# Tuning a minibinder against a Burkholderiales cyclopropane-fatty-acyl-phospholipid synthase

Target, possibly a single domain of the synthase: MIYEFKCRATGTVVMTQKVAERILAIIGKEPGSQGIILPDRMPDAIRTLEAAVEAEREAERRAKESTKEAAPEDEGEDEGAEKDRTPVVSLGQRAWPFIQMLKDAAAAEREITWGV

Starting binder, 63 residues: SSREEEFERIFRKFLKRLDELLDEYDGDYMFQFPSKPPPGMTPEEFEEMLDRYFEEIEKRVKA

Here is the predicted structure of the unmutated complex.
Amino acid sequence: MIYEFKCRATGTVVMTQKVAERILAIIGKEPGSQGIILPDRMPDAIRTLEAAVEAEREAERRAKESTKEAAPEDEGEDEGAEKDRTPVVSLGQRAWPFIQMLKDAAAAEREITWGV
Amino acid sequence: SSREEEFERIFRKFLKRLDELLDEYDGDYMFQFPSKPPPGMTPEEFEEMLDRYFEEIEKRVKA
């Protein structure tokens, strides 16, 4: 199931359900298939989402550094062999299109809606 | 206008296909799409553009 977020001033942002519900929870919206964000609320939503993204980046950086230091240059490690762990889909990657949508909608003073 | 209704129908069809695809593959995805065609684009050209988006997404979720 997908969530479609619409605004007259922007393109459409589409998210899978789990991503959408997490983002909505972060910005303090009730979980549900319908809703609205008014322009007056968008600056707070942007701030909260950006803070959550930065917090996740810091946590990921710390975890990565801890793993590396726990086995610092385990010299048997072959850097070429670890090449393509697909990047973990971070909150920043999931939230980026929606953060941009919020910024554009706020600048245009247009609401964002989702659901029927 | 009836042309705008045709564009909307094409976009709704695309989103329905996308929803069905993403239901089949368990993953966390986000996408941004134009909800309106670029100026001067015909309905047929818009549908072809969305078909290309769908093919790219399909490859990504199946990989």

The target site spans strand residues I2, E4, K6 and T12 to T16, loop residues including M1, T10 and G11, and helical residues K18, V19, R94 and P97. The binder's strand, Y29 to F33, pairs through its backbone with target T16, V14 and T12, while its first helix lies across target I2, E4 and T12.

All structures and outcomes here are computed, not measured, with binding judged from the modelled interface. Each step applies swaps to the parent, the best design so far.

## 1. L15M, D19S, M30V

With L15M, D19S and M30V in place, predicted binding is stronger than for the starting design. In the binder's helix, M15 keeps leucine's contact with target E4 and also reaches V14. Binder S19 stays against target I2 but gives up aspartate's hydrogen bond to that backbone.

On the strand, binder V30 holds methionine's contacts with target M15, R94 and P97 and adds V19. A compact, β-branched side chain suits a strand and may fit this largely nonpolar patch better, though no swap is tested alone. All three carry forward.

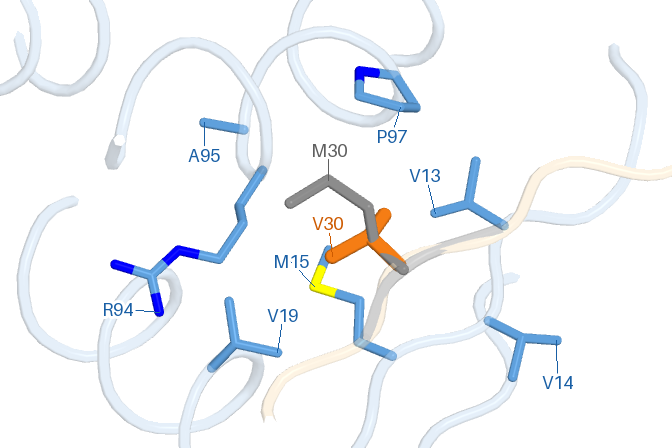
M30V near target M15, V19, R94 and P97, with the old side chain gray, the new one orange and target residues blue. Each close-up shows one of several predicted models, with close polar atoms joined by dashes; the text counts only contacts that most of the models share.

## 2. G27D, V30F

Modelled engagement by the G27D, V30F variant falls far below the parent's. In the parent, loop residue G27 hydrogen bonds through its backbone to target T16, and V30 sits among target M15, V19, R94 and P97. The variant cannot be placed reliably, so its contacts are unknown. Phenylalanine may overfill the patch, or the loop may need glycine's flexibility. The parent stays.

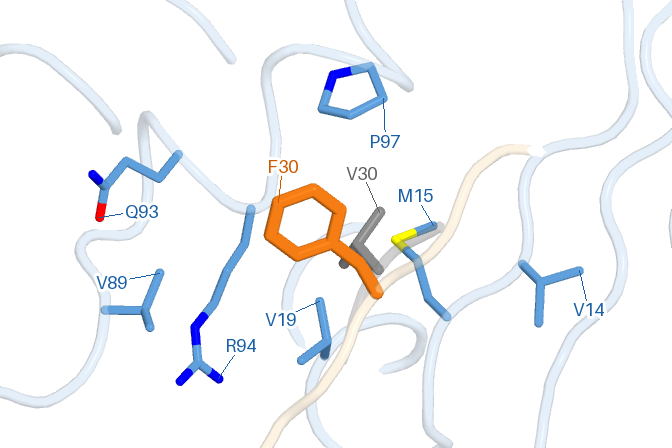
V30F beside target M15, V19, R94 and P97.

## 3. R12L, F33R

After R12L and F33R, the binder is expected to lose much of the parent's affinity. No trustworthy complex emerges. Leucine cannot form the salt bridge that binder R12 makes from the helix to target E4. At the strand's end, arginine puts a charge where binder F33 lies against nonpolar target V14. Either change could be responsible, and neither is kept.

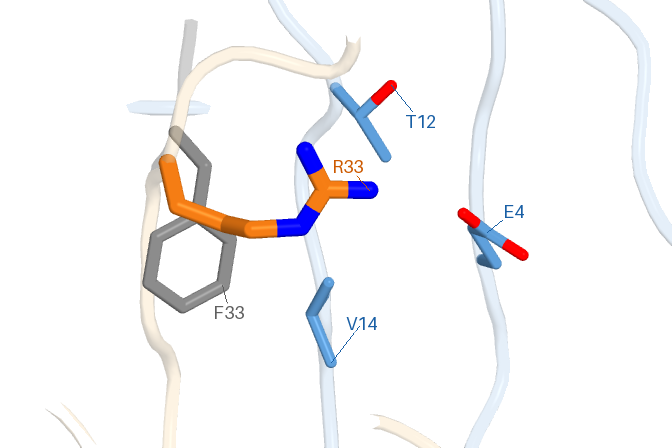
F33R with target E4, T12 and V14.

## 4. Y29N, V30K

With Y29N and V30K in the strand, the target is predicted to be engaged far worse than by the parent. The binding position becomes uncertain. In the parent, Y29 pairs with and rests on target T16, and asparagine is a poorer strand former. Lysine would bring a long, charged side chain to valine's place by target M15 and positive R94. Both are plausible costs, and both swaps are dropped.

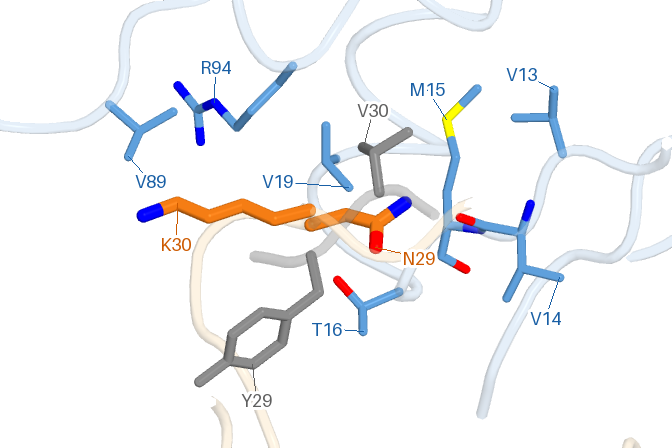
Y29N and V30K, laid onto the parent's pose, near target M15, T16, V19 and R94.

## 5. G27A, F31I

With G27A and F31I, computed binding is far weaker than for the parent. The parent's G27 backbone bonds to target T16 and its F31 pairs with target V14, but the variant has no dependable placement. Isoleucine normally suits strands, so the loss may reflect the missing aromatic ring or, as in step 2, the missing loop glycine. The parent is unchanged.

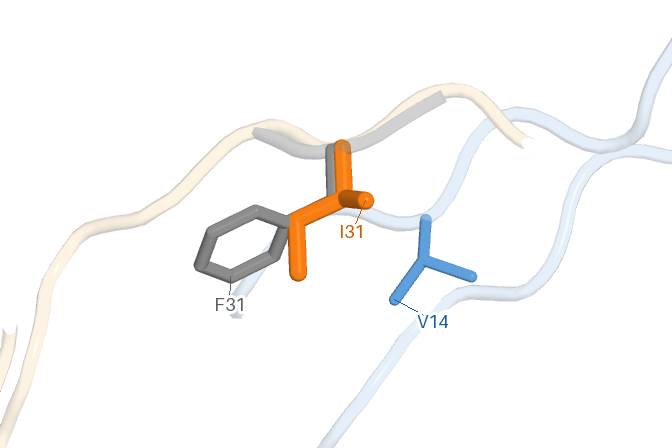
F31I next to target V14.

## 6. D28E, Y29L

Predicted engagement by the D28E, Y29L variant rises above the parent's. In the binder's loop, E28 keeps aspartate's salt bridge to target R94 and also lies against K18, V19 and R94. Its extra methylene plausibly adds packing while keeping the charges paired.

Binder L29 preserves the backbone hydrogen bonds to target T16 but loses tyrosine's packing there, so the ring appears dispensable. Elsewhere, binder Y25 meets target T16, and binder L22 and D23 bond backbone to backbone with target M1, replacing D23's earlier hydrogen bond. This variant becomes the parent.

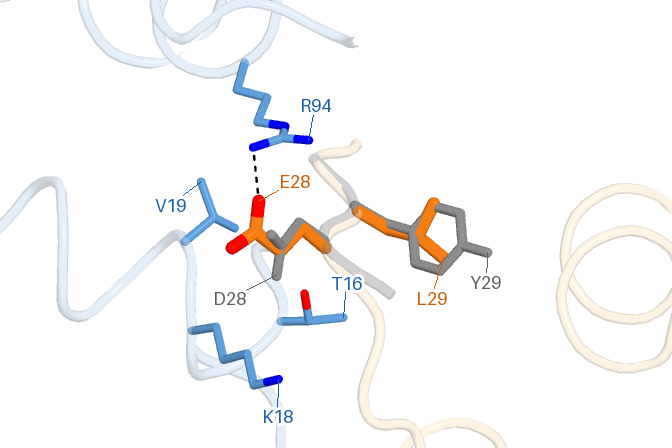
D28E and Y29L among target T16, K18, V19 and R94.

## 7. D23N, E28N

After D23N and E28N, the binder shows a predicted loss in affinity relative to the parent. Binder N23 retains the backbone bond to target M1, although L22 loses its own. Binder N28 still touches target V19, but trades the R94 salt bridge for a backbone hydrogen bond and no longer packs against K18 or R94. Lost charge and reach at 28 are the likelier cause. Neither swap is kept.

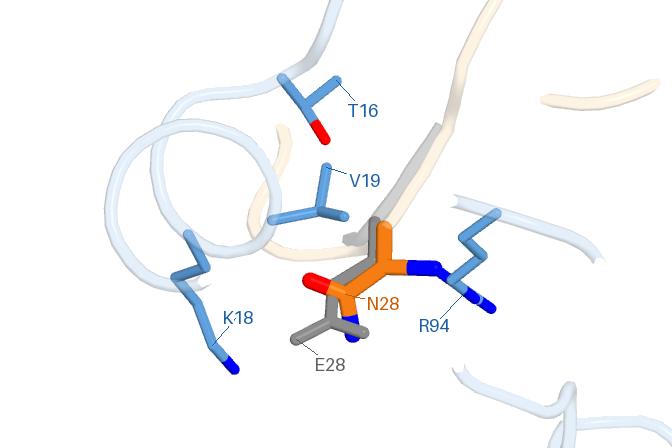
E28N with target T16, K18, V19 and R94.

## 8. L22M, D23G

With L22M and D23G, the modelled target is engaged worse than by the parent. At the end of the binder's helix, M22 still contacts target I2, while G23 only grazes target M1. Both positions lose their backbone bonds to M1, perhaps because glycine loosens this junction. A new contact between binder L18 and target I2 does not compensate, and the parent stays.

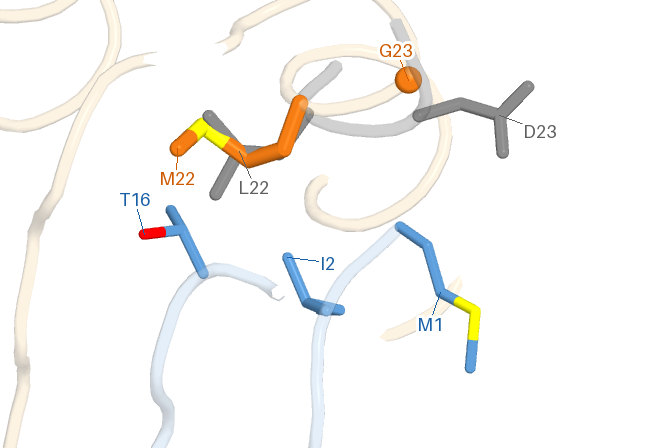
L22M and D23G near target M1, I2 and T16.

## 9. F11V, R12D, F33Y

With F11V, R12D and F33Y in place, predicted binding is weaker than for the parent. Binder V11 loses phenylalanine's contact with target T12. Binder D12 loses the salt bridge to target E4, which it may now repel. Further along, binder S19 leaves target I2, and the backbone bonds to target M1 disappear.

Binder Y33 keeps phenylalanine's contacts and adds packing on target T12, while Q32 gains target G11 and V13. The losses along the helix seem to outweigh these gains, and the swaps are dropped.

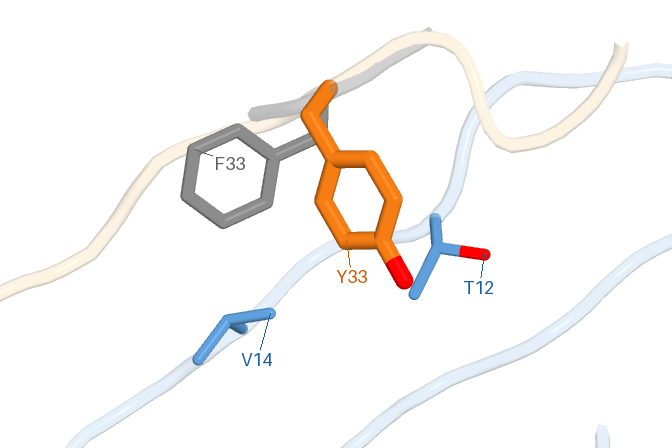
F33Y beside target T12 and V14.

## 10. S19K, V30M

Computed engagement by the S19K, V30M variant wanes sharply against the parent. Binder K19 touches target I2, as serine does. Binder M30 keeps target M15, R94 and P97 and spreads onto V13, A95 and F98, but loses V19. Binder E28 also stops packing against target R94, and L22 loses its bond to target M1.

Broader contact need not mean better fit: methionine may unsettle its neighbours, though lysine could share the cost. The parent stands.

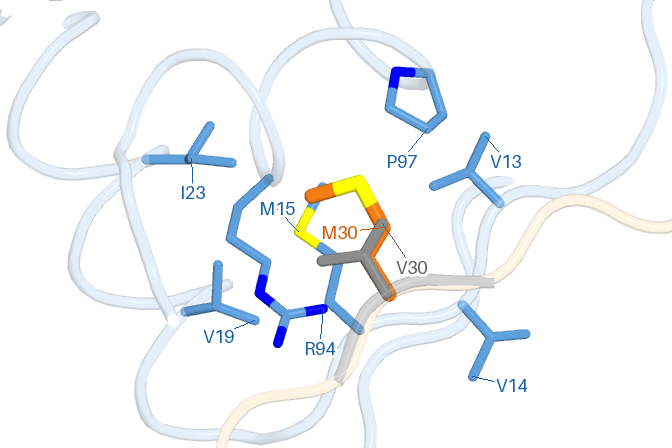
V30M among target V13, M15, V19, R94 and P97.

## 11. E24V, V30P

After E24V and V30P, expected affinity is far below the parent's. No reliable binding arrangement is found. The parent's loop residue E24 hardly reaches target M1, whereas V30 sits within the paired strand, facing target M15 and V19. Proline lacks a backbone NH and tends to distort strands, making it the likelier cause. Neither swap carries forward.

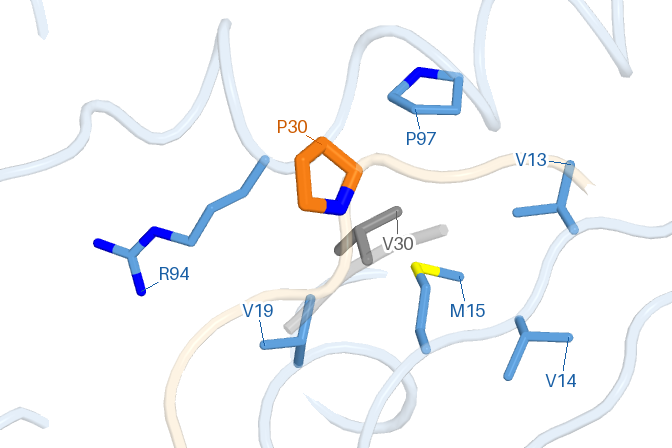
V30P near target M15, V19, R94 and P97.

## 12. S19F, E24R, F33L

With S19F, E24R and F33L, the target is predicted to be engaged worse than by the parent. Locally, little changes: binder F19 stays on target I2, R24 loses a marginal touch on target M1, and L33 still pairs with target T12 and contacts V14.

Elsewhere, binder F11 leaves target T12 and R12 loses its salt bridge to target E4, while Q32 gains target G11 and V13. This suggests a shifted helix, with no clear single cause. The parent is retained.

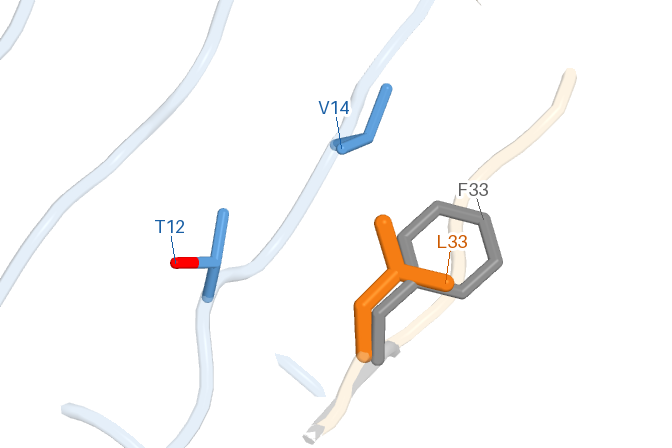
F33L with target T12 and V14.

## 13. F11S, L18F, Y25Q

With F11S, L18F and Y25Q in place, modelled binding is much weaker than for the parent. Binder S11 and Q25 lose the contacts their aromatic predecessors make with target T12 and T16, respectively. Binder F18 rests on target V14, which leucine only brushes, but binder M15 loses V14 and the salt bridge from R12 to target E4 breaks.

The larger ring may displace the helix, or the lost aromatics may support the fold. New contacts from binder L22 to target T16 and from D23 to target M1 do not make up the difference. The swaps are discarded.

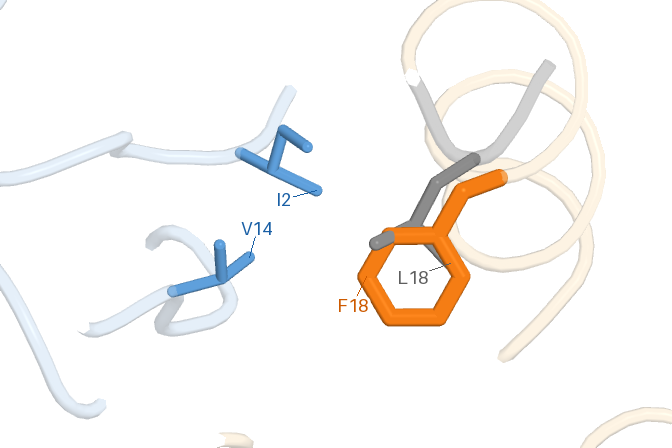
L18F near target I2 and V14.

## 14. S19L, L22F, F33N

Predicted engagement by the S19L, L22F, F33N variant drops steeply from the parent's. The complex is too uncertain to read contacts from. The parent's S19 and L22 both lie against target I2, where larger side chains might crowd. Asparagine would also remove the nonpolar surface that binder F33 offers target V14. The parent stays.

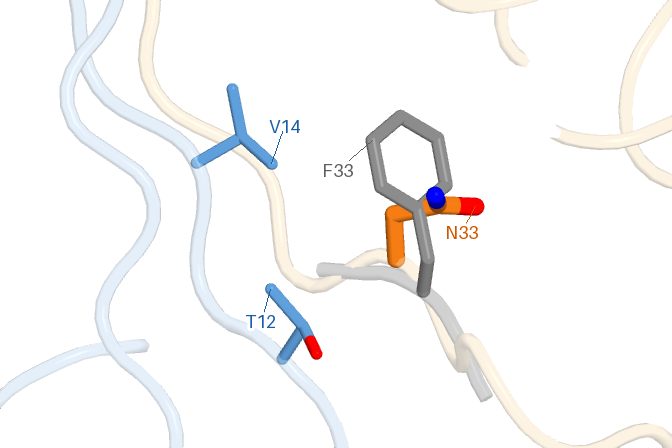
F33N beside target T12 and V14.

## 15. D26L, F31Y

After D26L and F31Y, the binder shows a computed loss in affinity relative to the parent. In the binder's loop, D26 makes a salt bridge and a backbone hydrogen bond with target K18, which L26 scarcely touches. Binder Y31 keeps its backbone pairing with target V14 but loses the packing, perhaps because the hydroxyl fits poorly. Binder L29 and Q32 gain contacts with target T16 and V13, respectively, without offsetting the loss. Neither swap is kept.

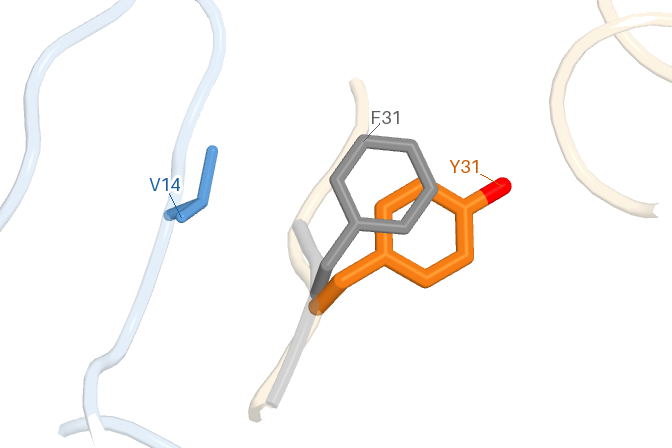
F31Y next to target V14.

## 16. S2M, Q32V

With S2M and Q32V, the target is predicted to be engaged better than by the parent. Binder position 2 has no lasting target contact either way, and V32 touches target P97 just as glutamine does, so local contacts do not explain the gain. Valine may steady the strand and better suit proline's nonpolar ring.

Elsewhere, binder L18 meets target I2, L29 packs against target T16, and S35 hydrogen bonds to the backbone of target T10. Binder F11 leaves target T12 and L22 loses its bond to target M1, so neither contact appears essential. Both swaps are kept.

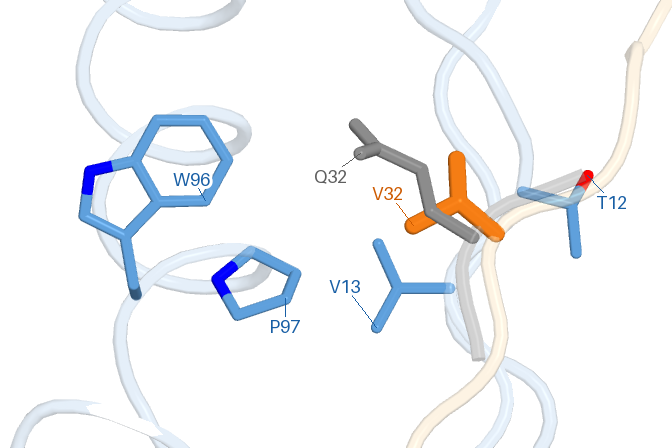
Q32V among target T12, V13, W96 and P97.

## The resulting design

The best design comes from step 16. It carries S2M, L15M, D19S, D28E, Y29L, M30V and Q32V, and is predicted to bind far better than the start, with a confidently modelled interface.

Final sequence: SMREEEFERIFRKFMKRLSELLDEYDGELVFVFPSKPPPGMTPEEFEEMLDRYFEEIEKRVKA

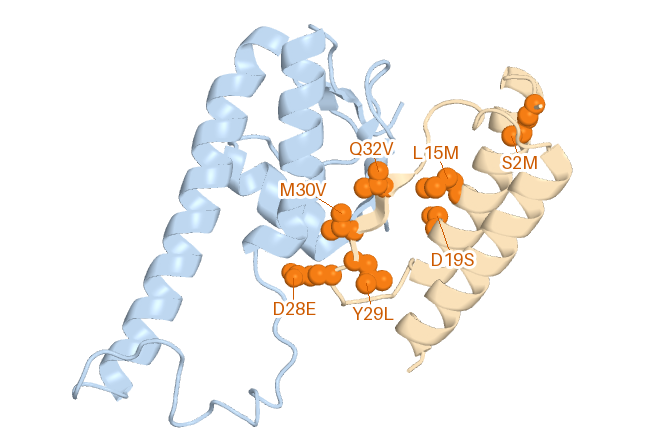
The whole final complex, with the target pale blue, the binder pale orange and side chains that differ from the start as orange spheres.

## What this target wants

The predictions favor a binder strand whose positions 29, 31 and 33 pair with target T16, V14 and T12. Because swaps come in groups, individual preferences are inferred. Phenylalanines at 31 and 33 cover target V14, leucine suffices at 29, and compact valines suit position 30, against target M15, V19, R94 and P97, and position 32, against P97.

Around that strand, the models favor complementary charges: binder E28 for target R94, R12 for target E4, and possibly D26 near target K18, although that bridge is absent from the final interface. The binder's helix covers target V14 with M15 and target I2 with L18, S19 and L22, while the backbone of binder D23 holds target M1.

The predictions disfavor variants with bulky, charged or proline residues at binder position 30, replacements for G27 or either strand phenylalanine (especially a charged or small polar residue at 33), large side chains at 19, or the loss of the salt bridges at 12 and 28.